A binder at this site had to cover aromatic and aliphatic side chains while also satisfying the glutamates, glutamine and backbone groups among them, on a surface assembled from helix, strand and loop. The target was a PPOX class F420-dependent oxidoreductase from Actinomycetes, and the binder was a nanobody. All structures and binding outcomes described here were predicted by computer, and none was measured.

Target sequence: MADNEKGAGPAPRILADDELTRLLGDQQFGALATVKRSGHPHLSTVLYHWEPRERIVRISTTADRLKARHVRANPRVALHVNGPDVWSFAVAEGDAEVSEETTEPGDAIGRELLALTPGFEDPAEEAAFLRQLVDERRVVIRLHVSRLYGTALDISAQA

Starting nanobody: QVQLQESGGGLVQPGGSLRLSCAASGFTDTILGYGWFRQAPGKEREFVAASDLILGFTNYADSVKGRFTISTDNAKNTVYLQMNSLNSGDTAVYYCAASTTFYVGAKRLAQSAYWGQGTQVTVSS

Structure prediction before any mutation:
């Protein structure tokens, strides 16, 4: 809803693509919206990774978690990410898919899941992590982003 | 003030068990993971176990695998270390660690953690 009050405060600024991609790259957590069988949205806090060149959001989860089930049933999803304060946000919207489970430590899916982390300096810890992904039946949700949008309010001395 | 308070240490016979607890208080940011480290006299502090709450990754030092279990009670902001089949090599001061920064692995946890004061575990022959 547009704010028509002149002089009351700044109107929302529509963020440009480079601002949106930077916001996504700077944050680590967001609210993933999926569609339930009922048609209502399901919201969950997720750790995500933003790949700006391919415009893909990746999320690690287990094969039987609700978010994976929702995506398999309806690929239309969105990720809402707050900026560093409450006055800005970005939304990544698109169609998502769920990968196959990782089944052997260090397989392609396991390495994709590992790449979502800061990485391990100790090879023994990395190997243990890759084994645990298999034991947990981990999958990747890949959100192929078709639309970015978001706004900010510049309420500090910049207004 | 951020505070981590360990308890449950003591004297135990070889082959015995102890359960350590560490209660976290005063944190304004969400705790993203816990760990246990130990330091024997004359040695450097070494990693024992860690559990991250975001990825659910749990890992153990080779010397304690199969004998120790880390667990958490997030409602109480508490981490536990169940220590079974104790031997003299387990004698040390045990330190609780908690991090509000996303990390993986023992080294990154140690770099970002808040620390408790330690609790003594002594395994007598």
């Amino acid at each position: 809803m547009a704010d028509n009050e002149k002089g009351a405060g700044p109107a929302p600024r529509i963020l440009a693509d480079d601002e949106l991609t930077r916001l996504l790259g700077d944050q680590q957590f967001g609210a993933l919206a999926t569609v339930k069988r009922s048609g209502h949205p399901h919201l969950s806090t997720v750790l995500y990774h933003w790949e700006p060149r391919e415009r893909i959001v990746r999320i690690s989860t287990t094969a039987d978690r609700l978010k994976a089930r929702h995506v398999r049933a309806n690929p239309r999803v969105a990720l809402h990410v707050n900026g560093p304060d409450v006055w800005s946000f970005a939304v990544a919207e698109g169609d998502a898919e769920v990968s196959e489970e990782t089944t052997e430590p260090g397989d392609a899916i396991g390495r994709e899941l590992l790449a979502l982390t800061p990485g391990f300096e100790d090879p023994a810890e990395e190997a243990a992590f890759l084994r645990q992904l298999v034991d947990e039946r981990r999958v990747v949700i890949r959100l192929h982003v078709s639309r970015l949008y978001g706004t900010a309010l510049d309420i500090s001395a910049q207004a | 003030q951020v505070q981590l308070q360990e308890s449950g240490g003591g004297l135990v016979q070889p082959g015995g068990s102890l359960r350590l607890s560490c209660a976290a208080s005063g944190f304004t940011d969400t705790i993203l993971g816990y760990g246990w480290f130990r330091q024997a006299p004359g040695k450097e502090r070494e990693f024992v176990a860690a559990s991250d709450l975001i990825l659910g990754f749990t890992n153990y030092a080779d010397s304690v695998k199969g004998r120790f279990t880390i667990s958490t009670d997030n409602a109480k902001n508490t981490v536990y270390l169940q220590m079974n089949s104790l031997n003299s090599g387990d004698t040390a001061v045990y330190y609780c660690a908690a991090s509000t920064t996303f990390y993986v692995g023992a080294k990154r946890l140690a770099q970002s953690a808040y620390w408790g004061q330690g609790t003594q575990v002594t395994v007598s022959s």

Numbering runs sequentially along each chain and follows no antibody scheme. At the start, the nanobody's CDR2 loop lay against the target's strand residues F29, L47 and R138 and the helix bearing E125, A128, F129 and Q132. CDR3 mainly covered the target loop from T117 to E121. Each design was made from the running best, initially this starting nanobody, and all swaps were in the binder.

The first design was L55W+F57R, in CDR2. L55 had rested on target F129, with a backbone hydrogen bond to R138, while F57 had sat among target F120, A128, F129 and Q132. The design ranked lower. No reliable binding pose emerged, but a charge in these largely nonpolar surroundings, with extra bulk nearby, was plausibly hard to accommodate.

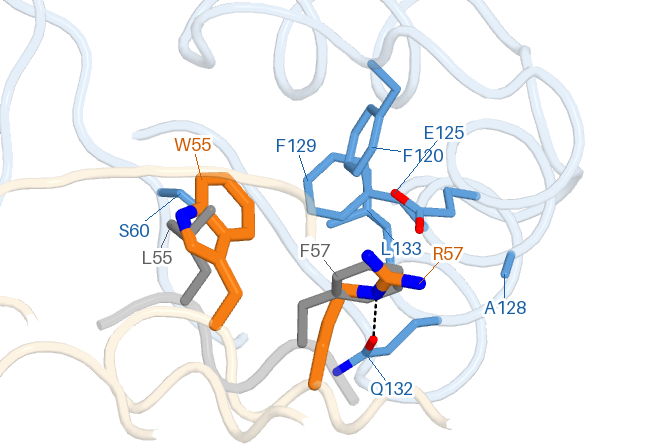
L55W+F57R near target F120, F129 and Q132, with old side chains in gray, new ones in orange and target residues in blue. Only one of the repeated predictions is pictured each time, with dashes for its possible hydrogen bonds; the text follows the consensus of the predictions, so the two can differ.

In L55Y+N59D+G105Y, the leucine on target F129 changed along with N59, which had hydrogen-bonded to target E125, and CDR3's G105, which had grazed F120 and E125. Predicted affinity fell. The new contacts were uncertain, though the aspartate may have repelled E125 and either tyrosine may have lacked room.

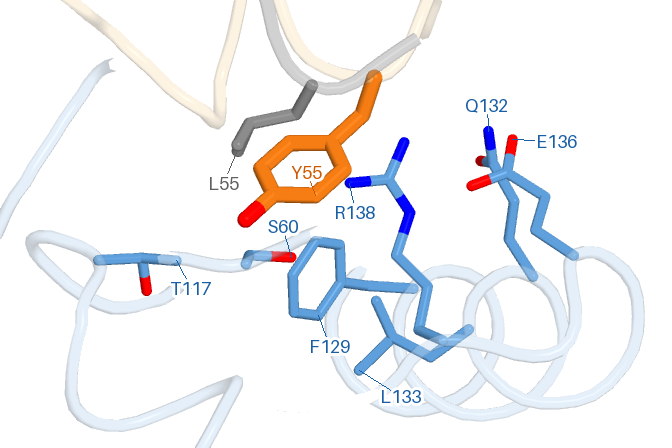
L55Y beside target F129, Q132 and R138.

F57W+T58D+F102H altered the ring beside target F120 and F129, a threonine whose backbone bonded to target Q132, and a CDR3 ring lying on target L47 and P118. Predicted affinity decreased, and the binder could not be placed with confidence. Histidine may have been too polar for its patch, although either other swap could have been responsible.

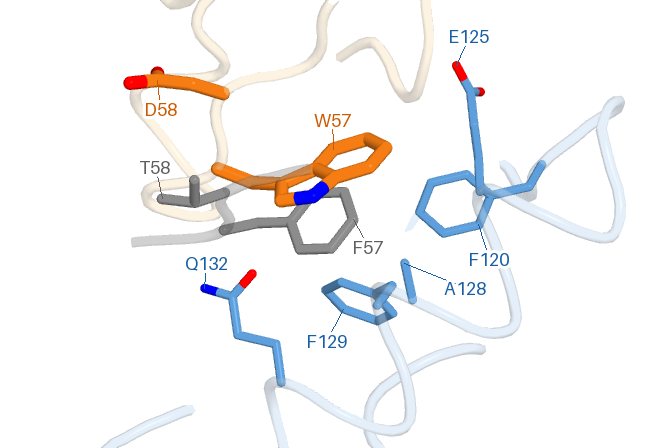
F57W+T58D with target F120, A128, F129 and Q132.

F57L+R108K paired a smaller residue at the F120 and F129 patch with a change to R108, which had touched target P118 and hydrogen-bonded to the backbone of P118 and G119. The pair was expected to reduce affinity. There was no dependable pose, but leucine lacks a flat aromatic face, and lysine bridges backbone groups less readily than arginine.

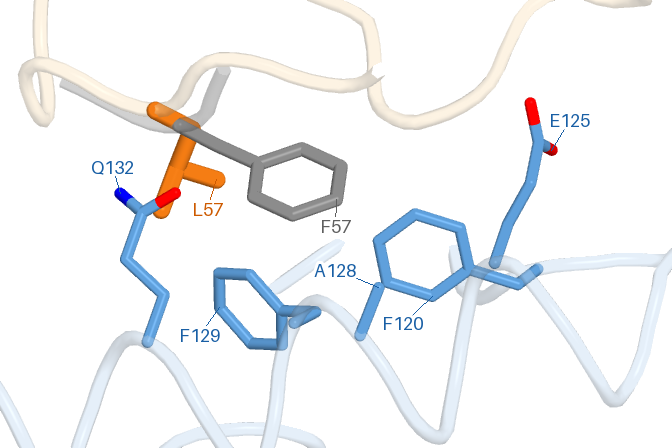
F57L laid onto the earlier design's pose, near target F120, F129 and Q132.

F57V+F102L made aliphatic both the ring against the target helix and the ring on target L47 and P118. This design ranked below the running best. Its geometry was unresolved, yet the result suggested that hydrophobicity alone was insufficient at one or both positions.

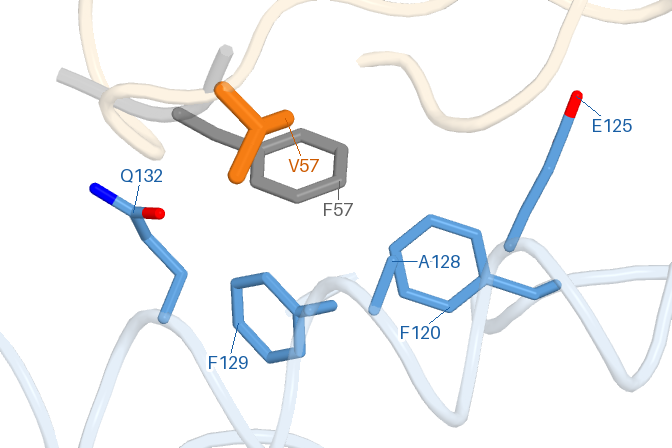
F57V facing target F120, A128 and F129.

Next, F57W+G105L enlarged two neighbors of target F120, the phenylalanine packed against it and the glycine that skimmed it. Predicted affinity fell, with no trustworthy pose to inspect. Crowding was one possible cause.

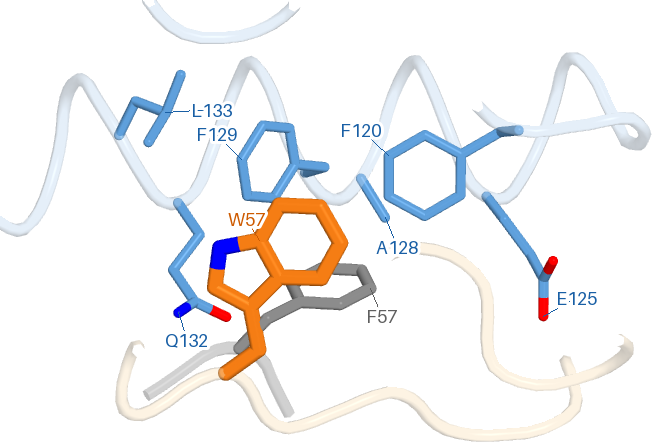
F57W superimposed on the earlier design's pose, among target F120, F129 and L133.

F57P+T58I changed adjacent residues that had met target Q132, the first by packing and the second through its backbone. The design ranked lower, and its contacts could not be established. Proline removed the aromatic ring and may also have distorted the backbone presented to Q132.

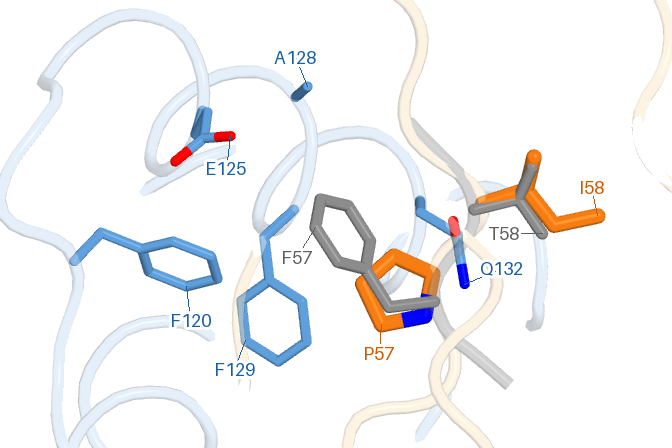
F57P+T58I overlaid on the earlier design's pose, beside target A128, F129 and Q132.

F57Y+G105D+A106P added a hydroxyl to the ring on target F129 and replaced two residues near target E125, where G105 had brushed the surface and A106 had made a backbone hydrogen bond. Predicted affinity decreased. No clear pose was found, and each swap had a possible cost: a buried hydroxyl, an acid near E125, or the loss of a backbone NH.

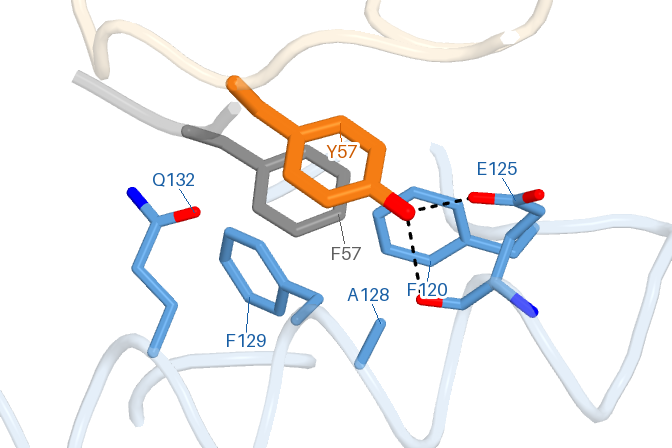
F57Y with target F120, E125 and F129.

I54F+G105A enlarged the CDR2 isoleucine lying on target F29 and L47 and added a methyl at the glycine near F120. These swaps were expected to reduce affinity, so the starting nanobody remained the running best. The pose was again uncertain, but space may have been limited at either position.

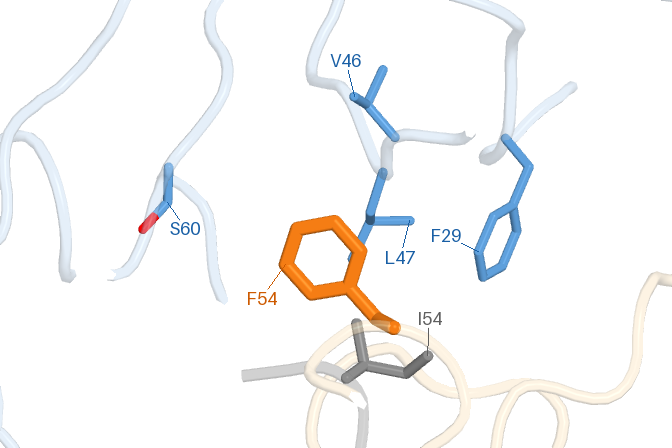
I54F beside target F29, V46 and L47.

N59L+V104L replaced the asparagine bonded to target E125 and the CDR3 valine that lay along target T117, P118, G119 and F120. Predicted affinity rose, and both swaps entered the running best. L59 packed against E125, while L104 kept T117 and F120, gave up P118 and G119, and reached F129. The longer side chain probably extended the nonpolar cluster around binder F57, though the two contributions were not separated.

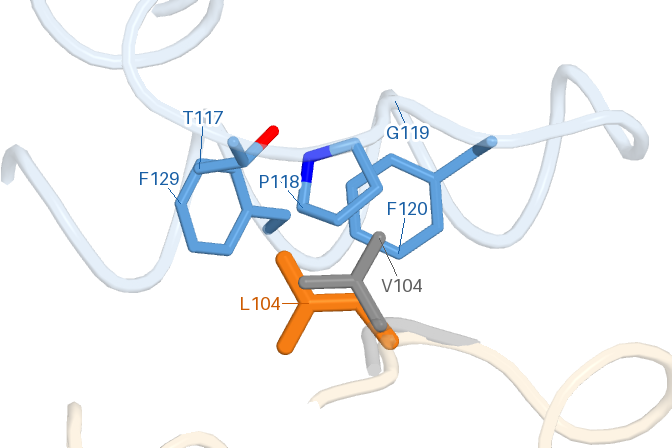
V104L with target residues T117 to F120 and F129.

On this background, F57K+T58S+L59V changed the ring on target F120 and F129, the residue bonded to Q132, and the new leucine on E125. Predicted affinity fell sharply. No convincing pose remained, and placing a lysine charge among aromatic rings seemed the likeliest cost.

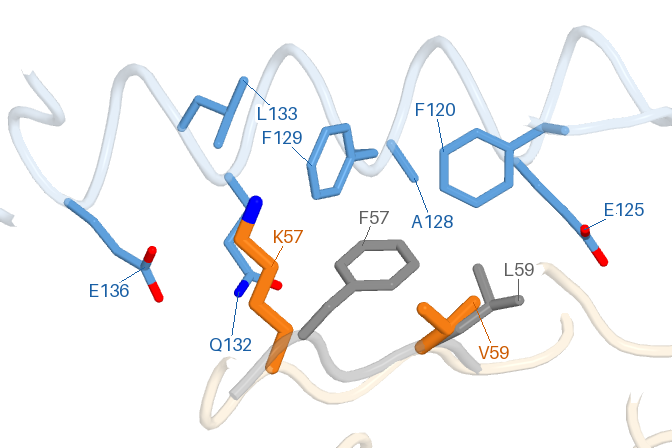
F57K+L59V laid onto the earlier design's pose, near target F120, E125 and F129.

I54Y+L59I+G105S altered the packing on target F29 and L47, the packing on E125, and the glycine at the edge of F120. It ranked far lower than the running best and gave no reliable contacts. As with I54F+G105A, a ring at 54 or a side chain at 105 may have fitted poorly, and isoleucine's branching could have added to the cost.

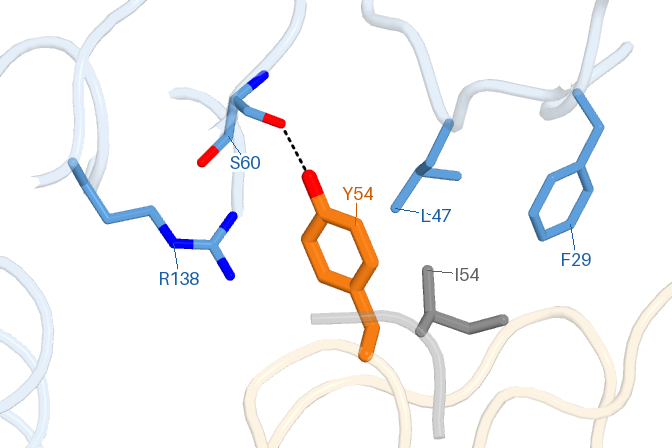
I54Y near target F29, L47 and R138.

T58K+A106S involved two residues that had bonded through their backbones, to target Q132 and E125 respectively. The design ranked higher and became the running best. Both backbone bonds persisted, and the serine hydroxyl added a hydrogen bond to E125. That bond was a plausible source of the gain, although K58 might also have suited the acidic surface.

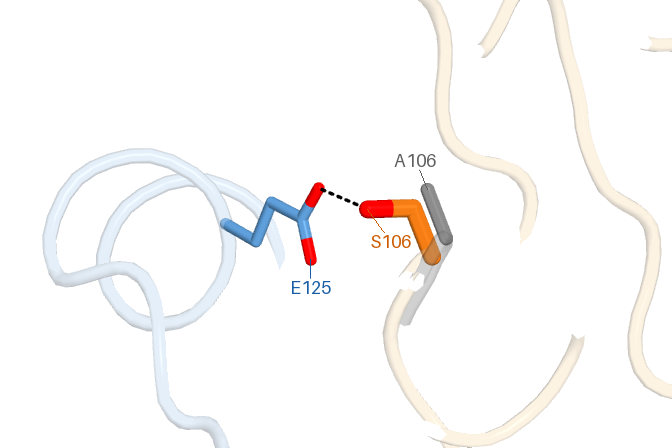
A106S beside target E125.

T101K+R108Q+Q111R rearranged the charges of CDR3. R108 had held the target backbone at P118 and G119, whereas T101 and Q111 had made no lasting contact. Predicted affinity increased, and all three swaps were carried forward. Q108 kept the bond to G119 and packed on target E121, R111 formed a salt bridge with E121, and K101 found no steady partner. The new ion pair probably helped, while the contacts offered no role for K101.

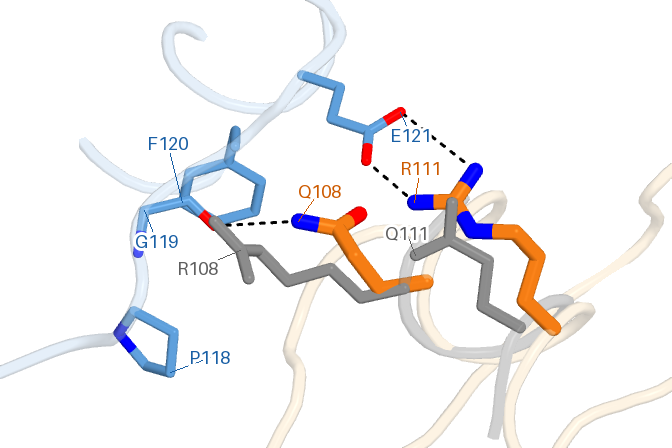
R108Q+Q111R along target P118, G119, F120 and E121.

L32Y+F57L changed a CDR1 leucine resting on target F29 and the ring among target F120, A128, F129 and Q132. Predicted affinity decreased greatly. Y32 only grazed F29, and L57 kept its other neighbors but lost A128. Binder L55 and L104 both lost F129 and binder Y103 lost P118, although L104 gained G119. The wider loosening suggested that F57 had supported the surrounding packing, but L32Y could have shared the blame.

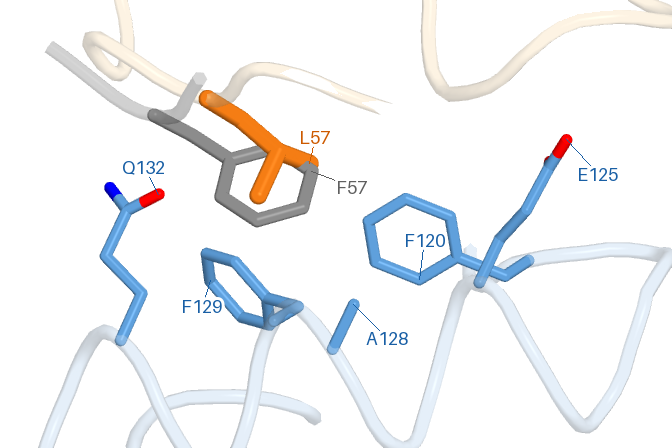
F57L among target F120, A128, F129 and Q132.

The best design overall therefore carried T58K+N59L+T101K+V104L+A106S+R108Q+Q111R and ranked far higher than the start. Its interface was predicted with moderate confidence. Binder K107 still touched target E121 but no longer made its original salt bridge, and framework K65 lay near the like charge of target R131.

Final sequence: QVQLQESGGGLVQPGGSLRLSCAASGFTDTILGYGWFRQAPGKEREFVAASDLILGFKLYADSVKGRFTISTDNAKNTVYLQMNSLNSGDTAVYYCAASTKFYLGSKQLARSAYWGQGTQVTVSS

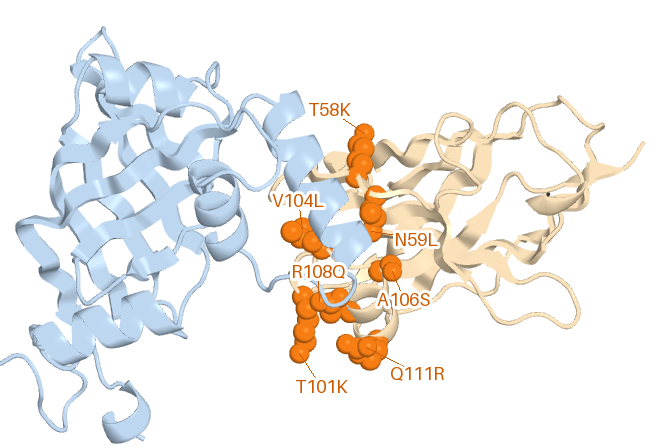
The whole final complex, with the target in pale blue, the binder in pale orange and side chains that differ from the start as orange spheres.

The predictions favored a closely fitted nonpolar center on target F120 and F129, formed by phenylalanine at binder position 57 and leucines at 55 and 104. Beside it, binder L32, I54 and F102 covered the patch formed by target F29, L47 and P118. Around this center, the favored design kept CDR2 backbone bonds to target Q132 and R138, met E125 with leucine at 59 and a small hydroxyl at 106, and engaged G119 and E121 with glutamine at 108 and arginine at 111.

The predictions disfavored every design that replaced F57 or F102, put an aromatic ring at 32, 54 or 55, gave G105 a side chain, or introduced aspartate near this acidic surface. Because those swaps always came with others, they marked choices to avoid without establishing the cost of any one alone.